# Designing a minibinder against a Nostoc pentapeptide repeat protein

How does a helical binder grip a stretch of loops where greasy side chains alternate with polar groups and exposed backbone? It must cover the former without leaving the latter buried and unpaired. The target here is a pentapeptide repeat-containing protein from Nostoc, possibly a single domain of it. All structures and outcomes are computed, and none has been confirmed by experiment.

Target: MDAEELLDKYAAGERNFHSENLSEENLKGADLCEIDLYGANSAGVDLSGANLTQAKLNSTNLTKAFLTDTKLSSISASSAIFAWTDLNGADLSWSTLNSANLNHANLEQANLIGVDLSSAKLFMQT

Starting binder: DHKLTKEDLQEAAKKFLKRLKKEFKKLEKGGSLTDKSAREAFEKVSEEEKEEFLELTGDENDEHFKKFKKFIESLGSLPPEALVNLILAQQ

Predicted starting complex, target first:
Amino acid sequence: MDAEELLDKYAAGERNFHSENLSEENLKGADLCEIDLYGANSAGVDLSGANLTQAKLNSTNLTKAFLTDTKLSSISASSAIFAWTDLNGADLSWSTLNSANLNHANLEQANLIGVDLSSAKLFMQT
Amino acid sequence: DHKLTKEDLQEAAKKFLKRLKKEFKKLEKGGSLTDKSAREAFEKVSEEEKEEFLELTGDENDEHFKKFKKFIESLGSLPPEALVNLILAQQ
């Protein structure tokens, strides 16, 4: 599924995008609040500046995604893969990231107020 | 006074992160930031901030107080090096 199709369906009221392949798509600045990406392949996706407030990202692959200044507050992201993501300036407040893989993620300037990082992988050495 | 609000919880969590970052920076500047000193600073800040937030409600079963404890416990489960790097990086 490409970005144009996703945005058209989302604008039509669709929220369920389980297991979709969105890898490398450009979704910069998109309003995708409450989107459900459970099990999606979003590797390398550009979501910089997007609004993903209250999204469901459980088991979503976001390896090497661009998430700079992204609104990710109150998301459900258990077991999501954020390995090598750019989360600079992202708002992750009140999000559940339990068992998420954040190895090598850039969390500089991120808002982590109220986040649940239980059992998360956080090898941050660069 | 009796029931903590969502805004009270947000302020308590923000204050906790800001204070913990300040303590880690102080230890780093003084050349004394180790796994042990990081854990000790985390425990001290955690206990003091939980006590202060609890005083607003007086009820250990308040839902927002429970959320505050869970937030702190989540961070406390991290290895000291990961915790320090995370806290120093965040806003």

The binder ends at residue 91, so every higher number belongs to the target. Each mutant is made from the current lead and compared with it, beginning with the starting binder.

## 1. L17E and L78P

Binder L17, in helix 1, rests on target I113, while loop residue L78 meets L122. Following these mutations, the target is predicted to be bound far worse. No reliable pose emerges. A charge beside I113 or a constrained loop could each be responsible.

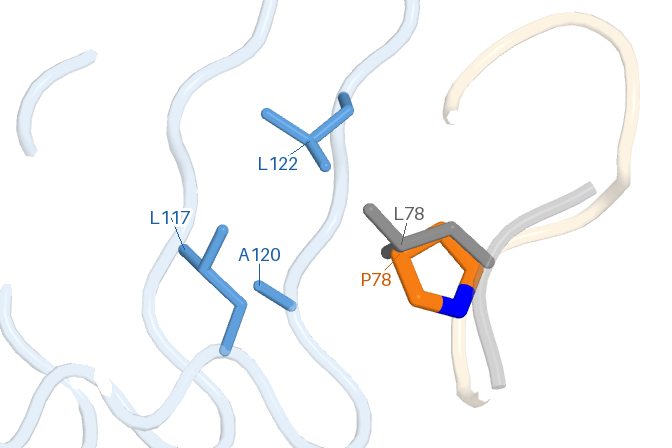
L78P near target L117, A120 and L122, with the old side chain gray, the new one orange and target residues blue. Only one of the repeated predictions is pictured each time, with dashes for its possible hydrogen bonds; some don't hold up in repeat predictions, and the text doesn't count them.

## 2. L78F

This mutation replaces only the leucine against L122. The modelled interaction loses strength against the current lead. F78 reaches L117, A120 and L122, and binder L86 also meets L122, but Q91 loses its backbone hydrogen bond to A110. The larger ring may gain contact by unsettling the fit elsewhere.

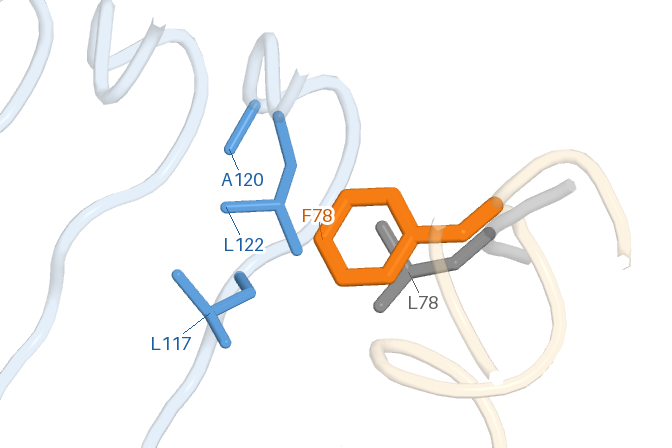
L78F beside target L117, A120 and L122.

## 3. A13V and S74H

A13 in helix 1 sits against W94. S74 in helix 3 touches D116 and hydrogen-bonds to the L117 backbone. Carrying both mutations, the binder is expected to attach much less firmly. Its placement becomes uncertain, perhaps because one or both positions lack room for a larger residue.

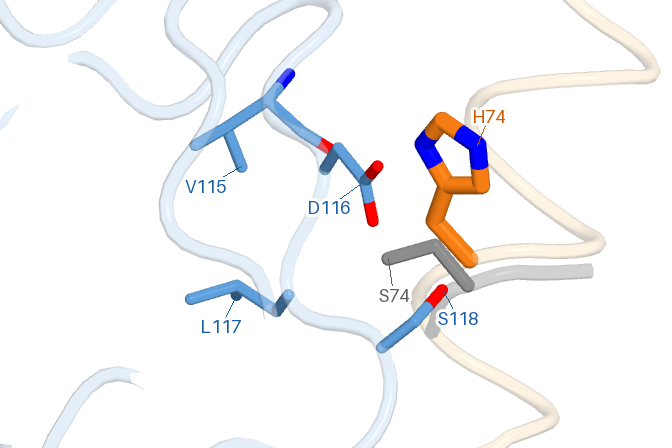
S74H beside target V115, D116, L117 and S118.

## 4. L78Y and L86V

L78 contacts L122, and L86 in helix 4 covers L107 and L112. For this pair, predicted binding gets far worse. The model cannot settle on a complex. Tyrosine may crowd the loop's site and valine may leave a gap, but their effects are not separated here.

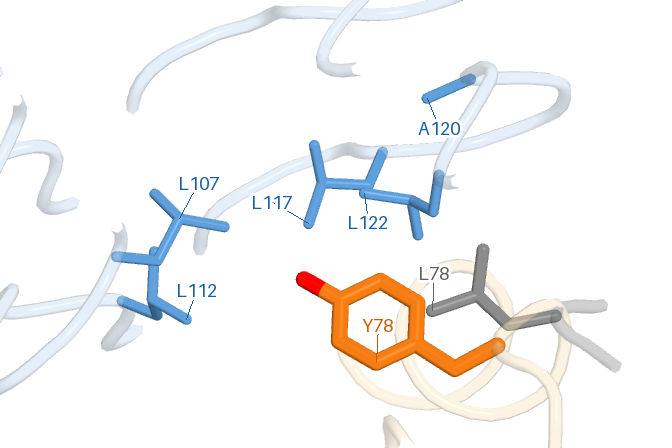
L78Y with target L107, L112, L117, A120 and L122.

## 5. L75E and Q91Y

L75 in helix 3 grazes L117. Terminal Q91 lies against Q109 and shares a backbone hydrogen bond with A110. If both mutations are made, the binder is predicted to bind far worse. There is no dependable pose to inspect, though glutamate beside a leucine is a plausible liability.

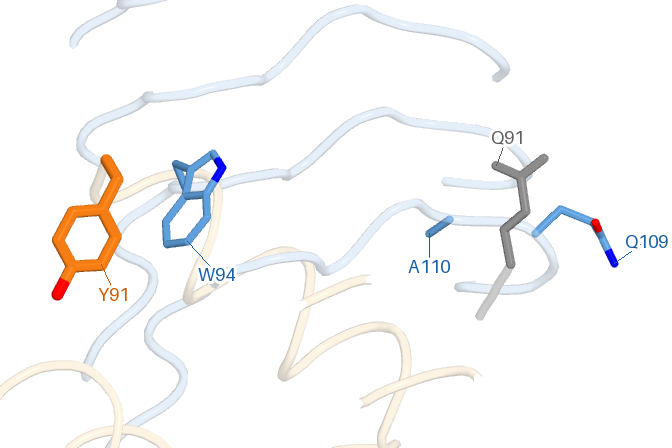
Q91Y laid onto the earlier design's pose, near target W94, Q109 and A110.

## 6. L75Q and S77A

Both helix 3 residues make only light contact, L75 with L117 and S77 with S118 and S119. Following these mutations, computed binding falls sharply. The docking is again unresolved. Both mutants with a polar residue at 75 fare badly, hinting that leucine supports the binder's fold, but neither isolates it.

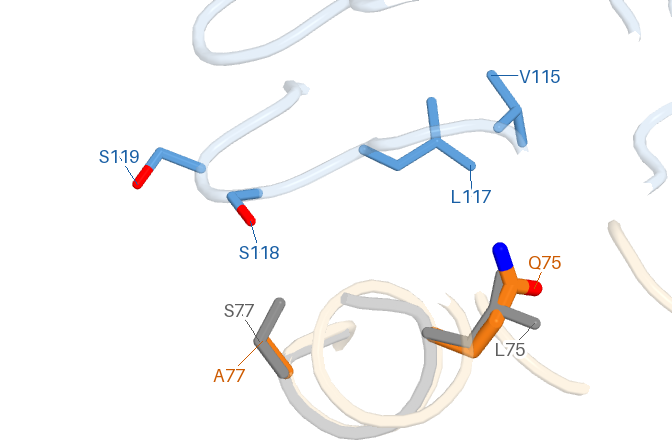
L75Q and S77A near target V115, L117, S118 and S119.

## 7. L17Y and L86Y

L17 contacts I113, and L86 contacts L107 and L112. The double tyrosine mutant's predicted interaction loses strength. Y17 keeps I113, while Y86 touches L112 and hydrogen-bonds to the A110 and L112 backbone.

The pose also shifts. Binder K6 reaches W94, and K70 gains contact with D116 and a hydrogen bond to S118. However, K14 leaves I113, Q90 leaves L112, and A89 loses its backbone bond to Q109. The new bonds apparently do not repay these losses.

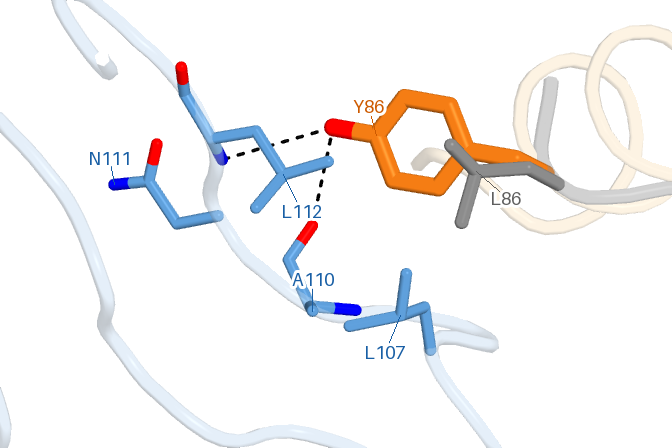
L86Y near target L107, A110, N111 and L112, with the old binder laid onto the new pose.

## 8. S74L

The serine touches D116 and bonds to the L117 backbone. Carrying S74L alone, the binder is expected to attach far less firmly. No convincing complex forms. Leucine adds bulk and has no hydroxyl, so this result, like that with histidine, suggests a site suited to a small polar side chain.

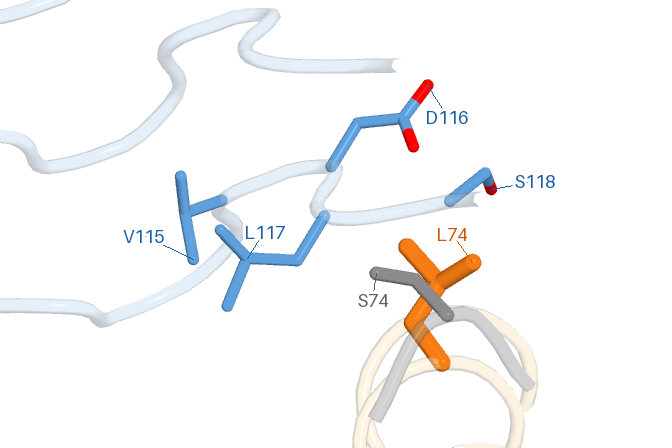
S74L beside target V115, D116, L117 and S118.

## 9. F71Y

F71 in helix 3 lies across I113, G114 and V115. With tyrosine here, predicted binding gets worse. Y71 retains those contacts and adds a hydrogen bond to the L112 backbone. The contacts do not explain the decline, although stripping water from the hydroxyl may cost more than the bond returns.

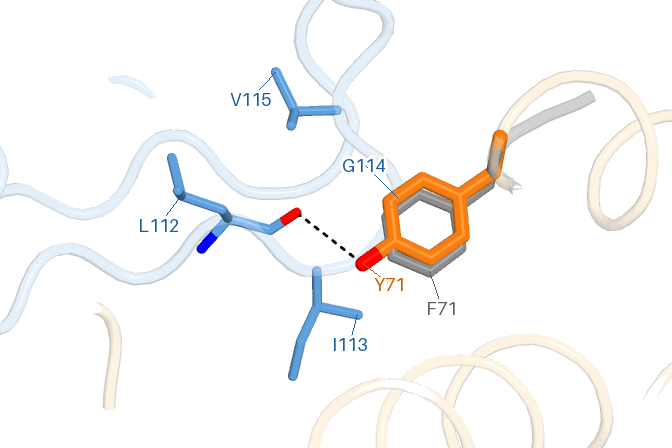
F71Y beside target L112, I113, G114 and V115.

## 10. L78Y

The leucine facing L122 now becomes tyrosine without a second mutation. If this change is made, the binder is predicted to bind far worse. Its pose is uncertain, so L78Y could by itself account for mutant 4. Together with L78F, this suggests that large rings fit poorly here.

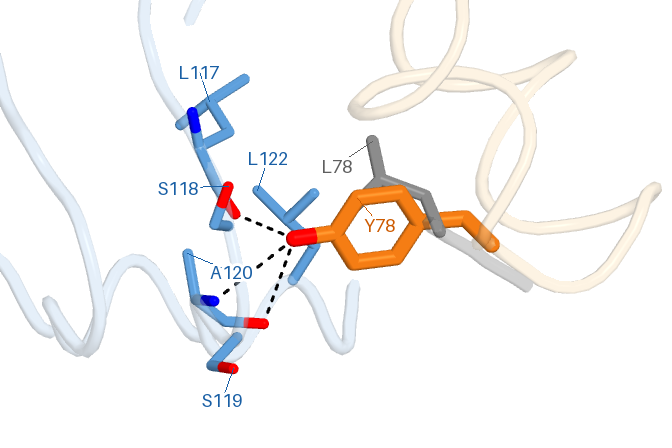
L78Y near target L117, S118, S119, A120 and L122.

## 11. F71L

Leucine replaces the ring spanning I113 to V115. Following F71L, the target is expected to be bound far worse. The model finds no trustworthy arrangement. Hydrophobicity alone seems insufficient, perhaps because a flat ring lies better over G114, where the lack of a side chain exposes backbone.

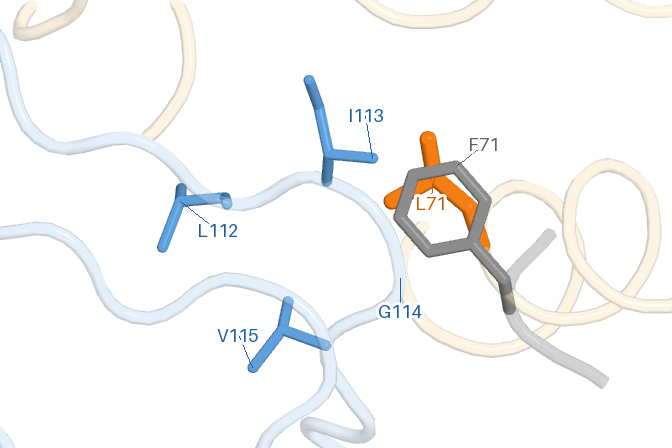
F71L beside target L112, I113, G114 and V115.

## 12. K3P

K3, in the binder's N-terminal loop, has no steady target contact. The mutant's computed interaction gains strength, and it becomes the current lead. P3 makes no lasting contact either, so the interface offers no explanation. Proline might steady the approach to helix 1.

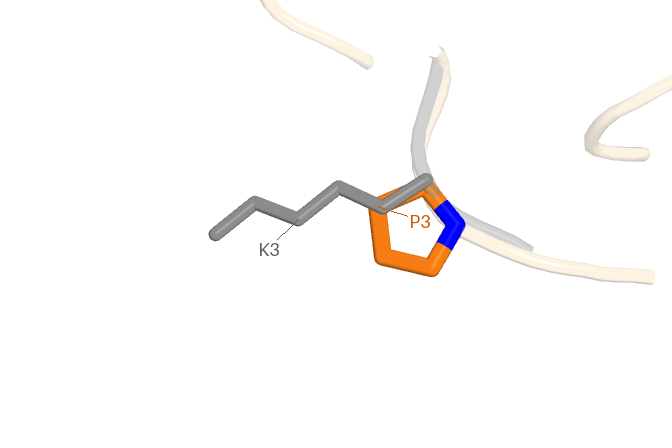
K3P, with no target residue close enough to be drawn.

## 13. L78V and N85K

In the current lead, L78 only brushes L117 and A120, and N85 in helix 4 has no consistent partner. Carrying both mutations, the binder is predicted to attach more firmly, and both are kept. V78 sits against L122, while K85 hydrogen-bonds to T126. A compact fit, the new bond or both may explain the gain.

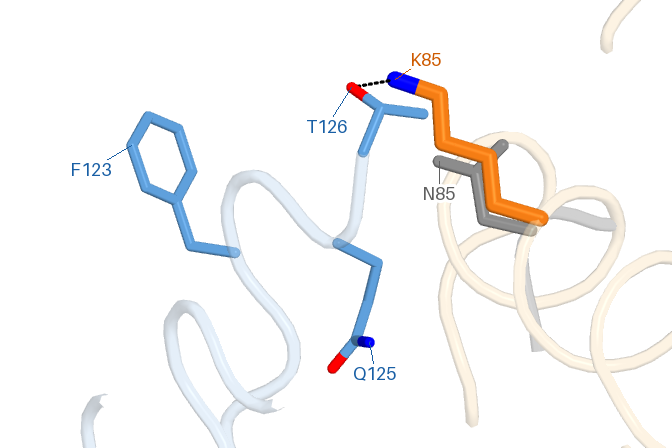
N85K near target F123, Q125 and T126.

## 14. F71H

F71 still covers I113, G114 and V115. With histidine here, predicted binding stays about where it was, so the current lead keeps phenylalanine. H71 gives up I113 but touches G114 and V115 and hydrogen-bonds to their backbone. It retains the flat shape leucine lacks, and its bonds may offset the lost contact better than tyrosine's offsets its added bulk.

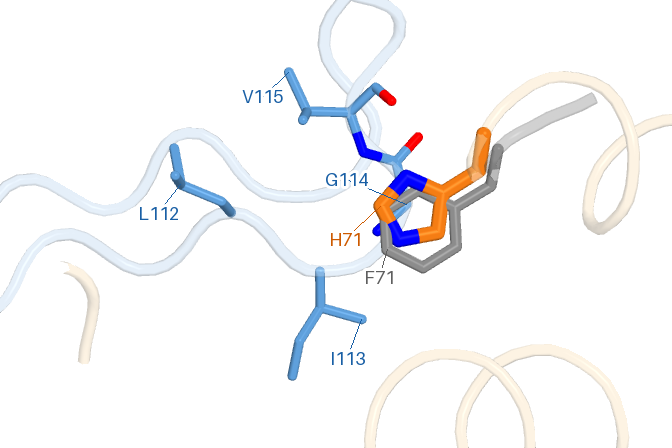
F71H beside target L112, I113, G114 and V115.

## 15. K36S and V84A

Neither K36 in helix 2 nor V84 in helix 4 regularly touches the target. If both are mutated, the binder is predicted to bind worse. The replacements also lack steady contacts, yet the backbone bond between Q91 and A110 disappears. An indirect effect on the binder's helices is plausible.

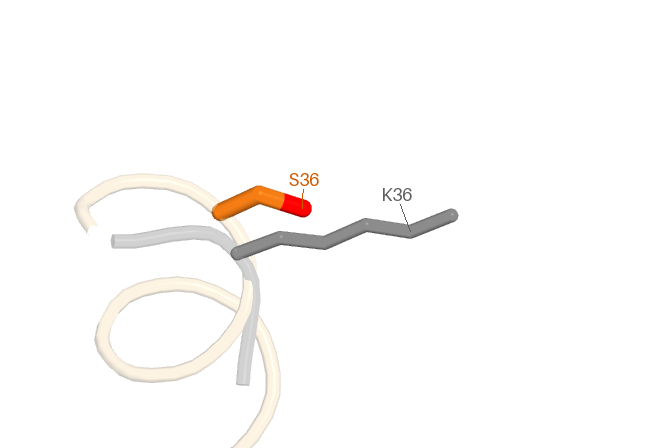
K36S, with no target residue close enough to be drawn.

## 16. Q10H and R19E

In helix 1 of the current lead, Q10 skims W94 and I113, while R19 has no steady target partner. Following these mutations, the target is predicted to be bound better, and this mutant becomes the current lead.

H10 hydrogen-bonds to W94 and rests on I113, which F71 no longer touches. E19 makes no steady contact. Histidine's polar ring plausibly suits both neighbours, but a contribution from R19E cannot be excluded.

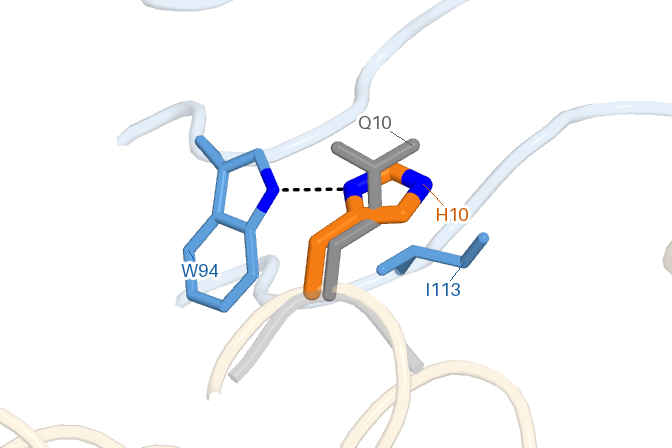
Q10H beside target W94 and I113.

## 17. F71I and S77K

F71 now covers G114 and V115, and S77 lightly touches L117, S118 and S119. The mutant's modelled interaction is far weaker. No clear pose remains. Losing the ring would fit the F71L result, though the long lysine may also interfere.

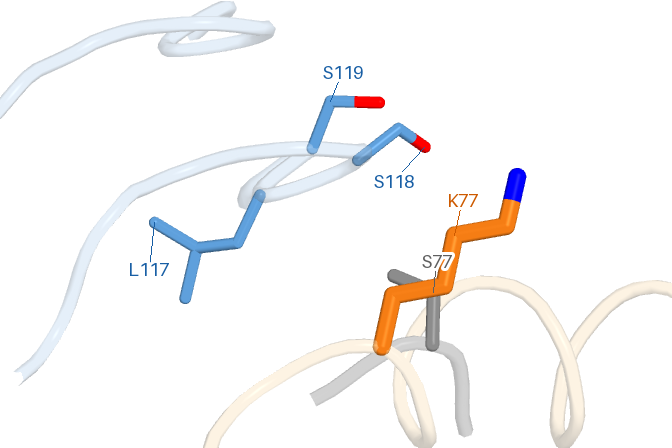
S77K near target L117, S118 and S119.

## 18. L9N and K14L

In helix 1, L9 rests on W94 and K14 on I113. Carrying these mutations, the binder is expected to attach far less firmly. Both replacements keep their partners, and S74 and Q90 gain hydrogen bonds to the backbone of V115 and A110, respectively. However, L17 loses L112, and Q91 loses its backbone bond to A110. Asparagine may cover tryptophan poorly, but the pair leaves the cause open.

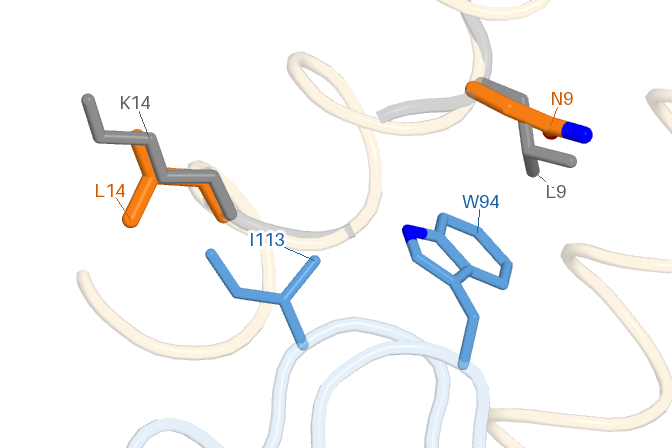
L9N and K14L beside target W94 and I113.

## The resulting design

The best design is mutant 16, which carries K3P, Q10H, R19E, L78V and N85K. It is predicted to bind far better than the starting binder, with a confidently modelled interface.

Final binder: DHPLTKEDLHEAAKKFLKELKKEFKKLEKGGSLTDKSAREAFEKVSEEEKEEFLELTGDENDEHFKKFKKFIESLGSVPPEALVKLILAQQ

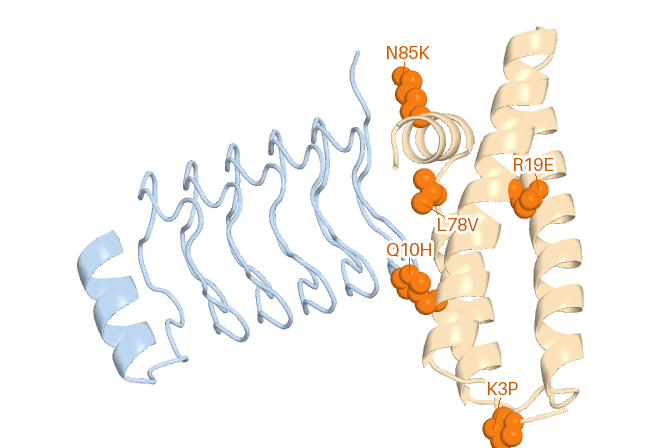
The final complex, with the target pale blue, the binder pale orange and side chains that differ from the start as orange spheres.

## What this target wants

The predictions favor close cover of W94 and I113 by helix 1. L9 and A13 meet W94, K14 and L17 meet I113, and H10 bridges the two. Over G114 and V115, they favor phenylalanine or histidine at binder position 71. Position 74 appears to need a small polar residue, such as serine, that can bond to the L117 backbone.

Target L122 takes compact hydrophobic partners, V78 and A82. L86 covers L107 and L112, while A89 and Q91 pair with the backbone of Q109 and A110. The Q91 bond is lost in several mutants with weaker predicted binding, so it seems worth preserving. The K85 bond to T126 is not among the final design's contacts and looks less central.

The predictions argue against large rings at 78, bulk at 74, and tyrosine or branched aliphatic residues at 71. More tentatively, because they come from paired mutations, they discourage polar replacements for L9 and L75. Extra hydrogen bonds alone do not ensure better predicted binding here, and the models favor preserving the fit around them.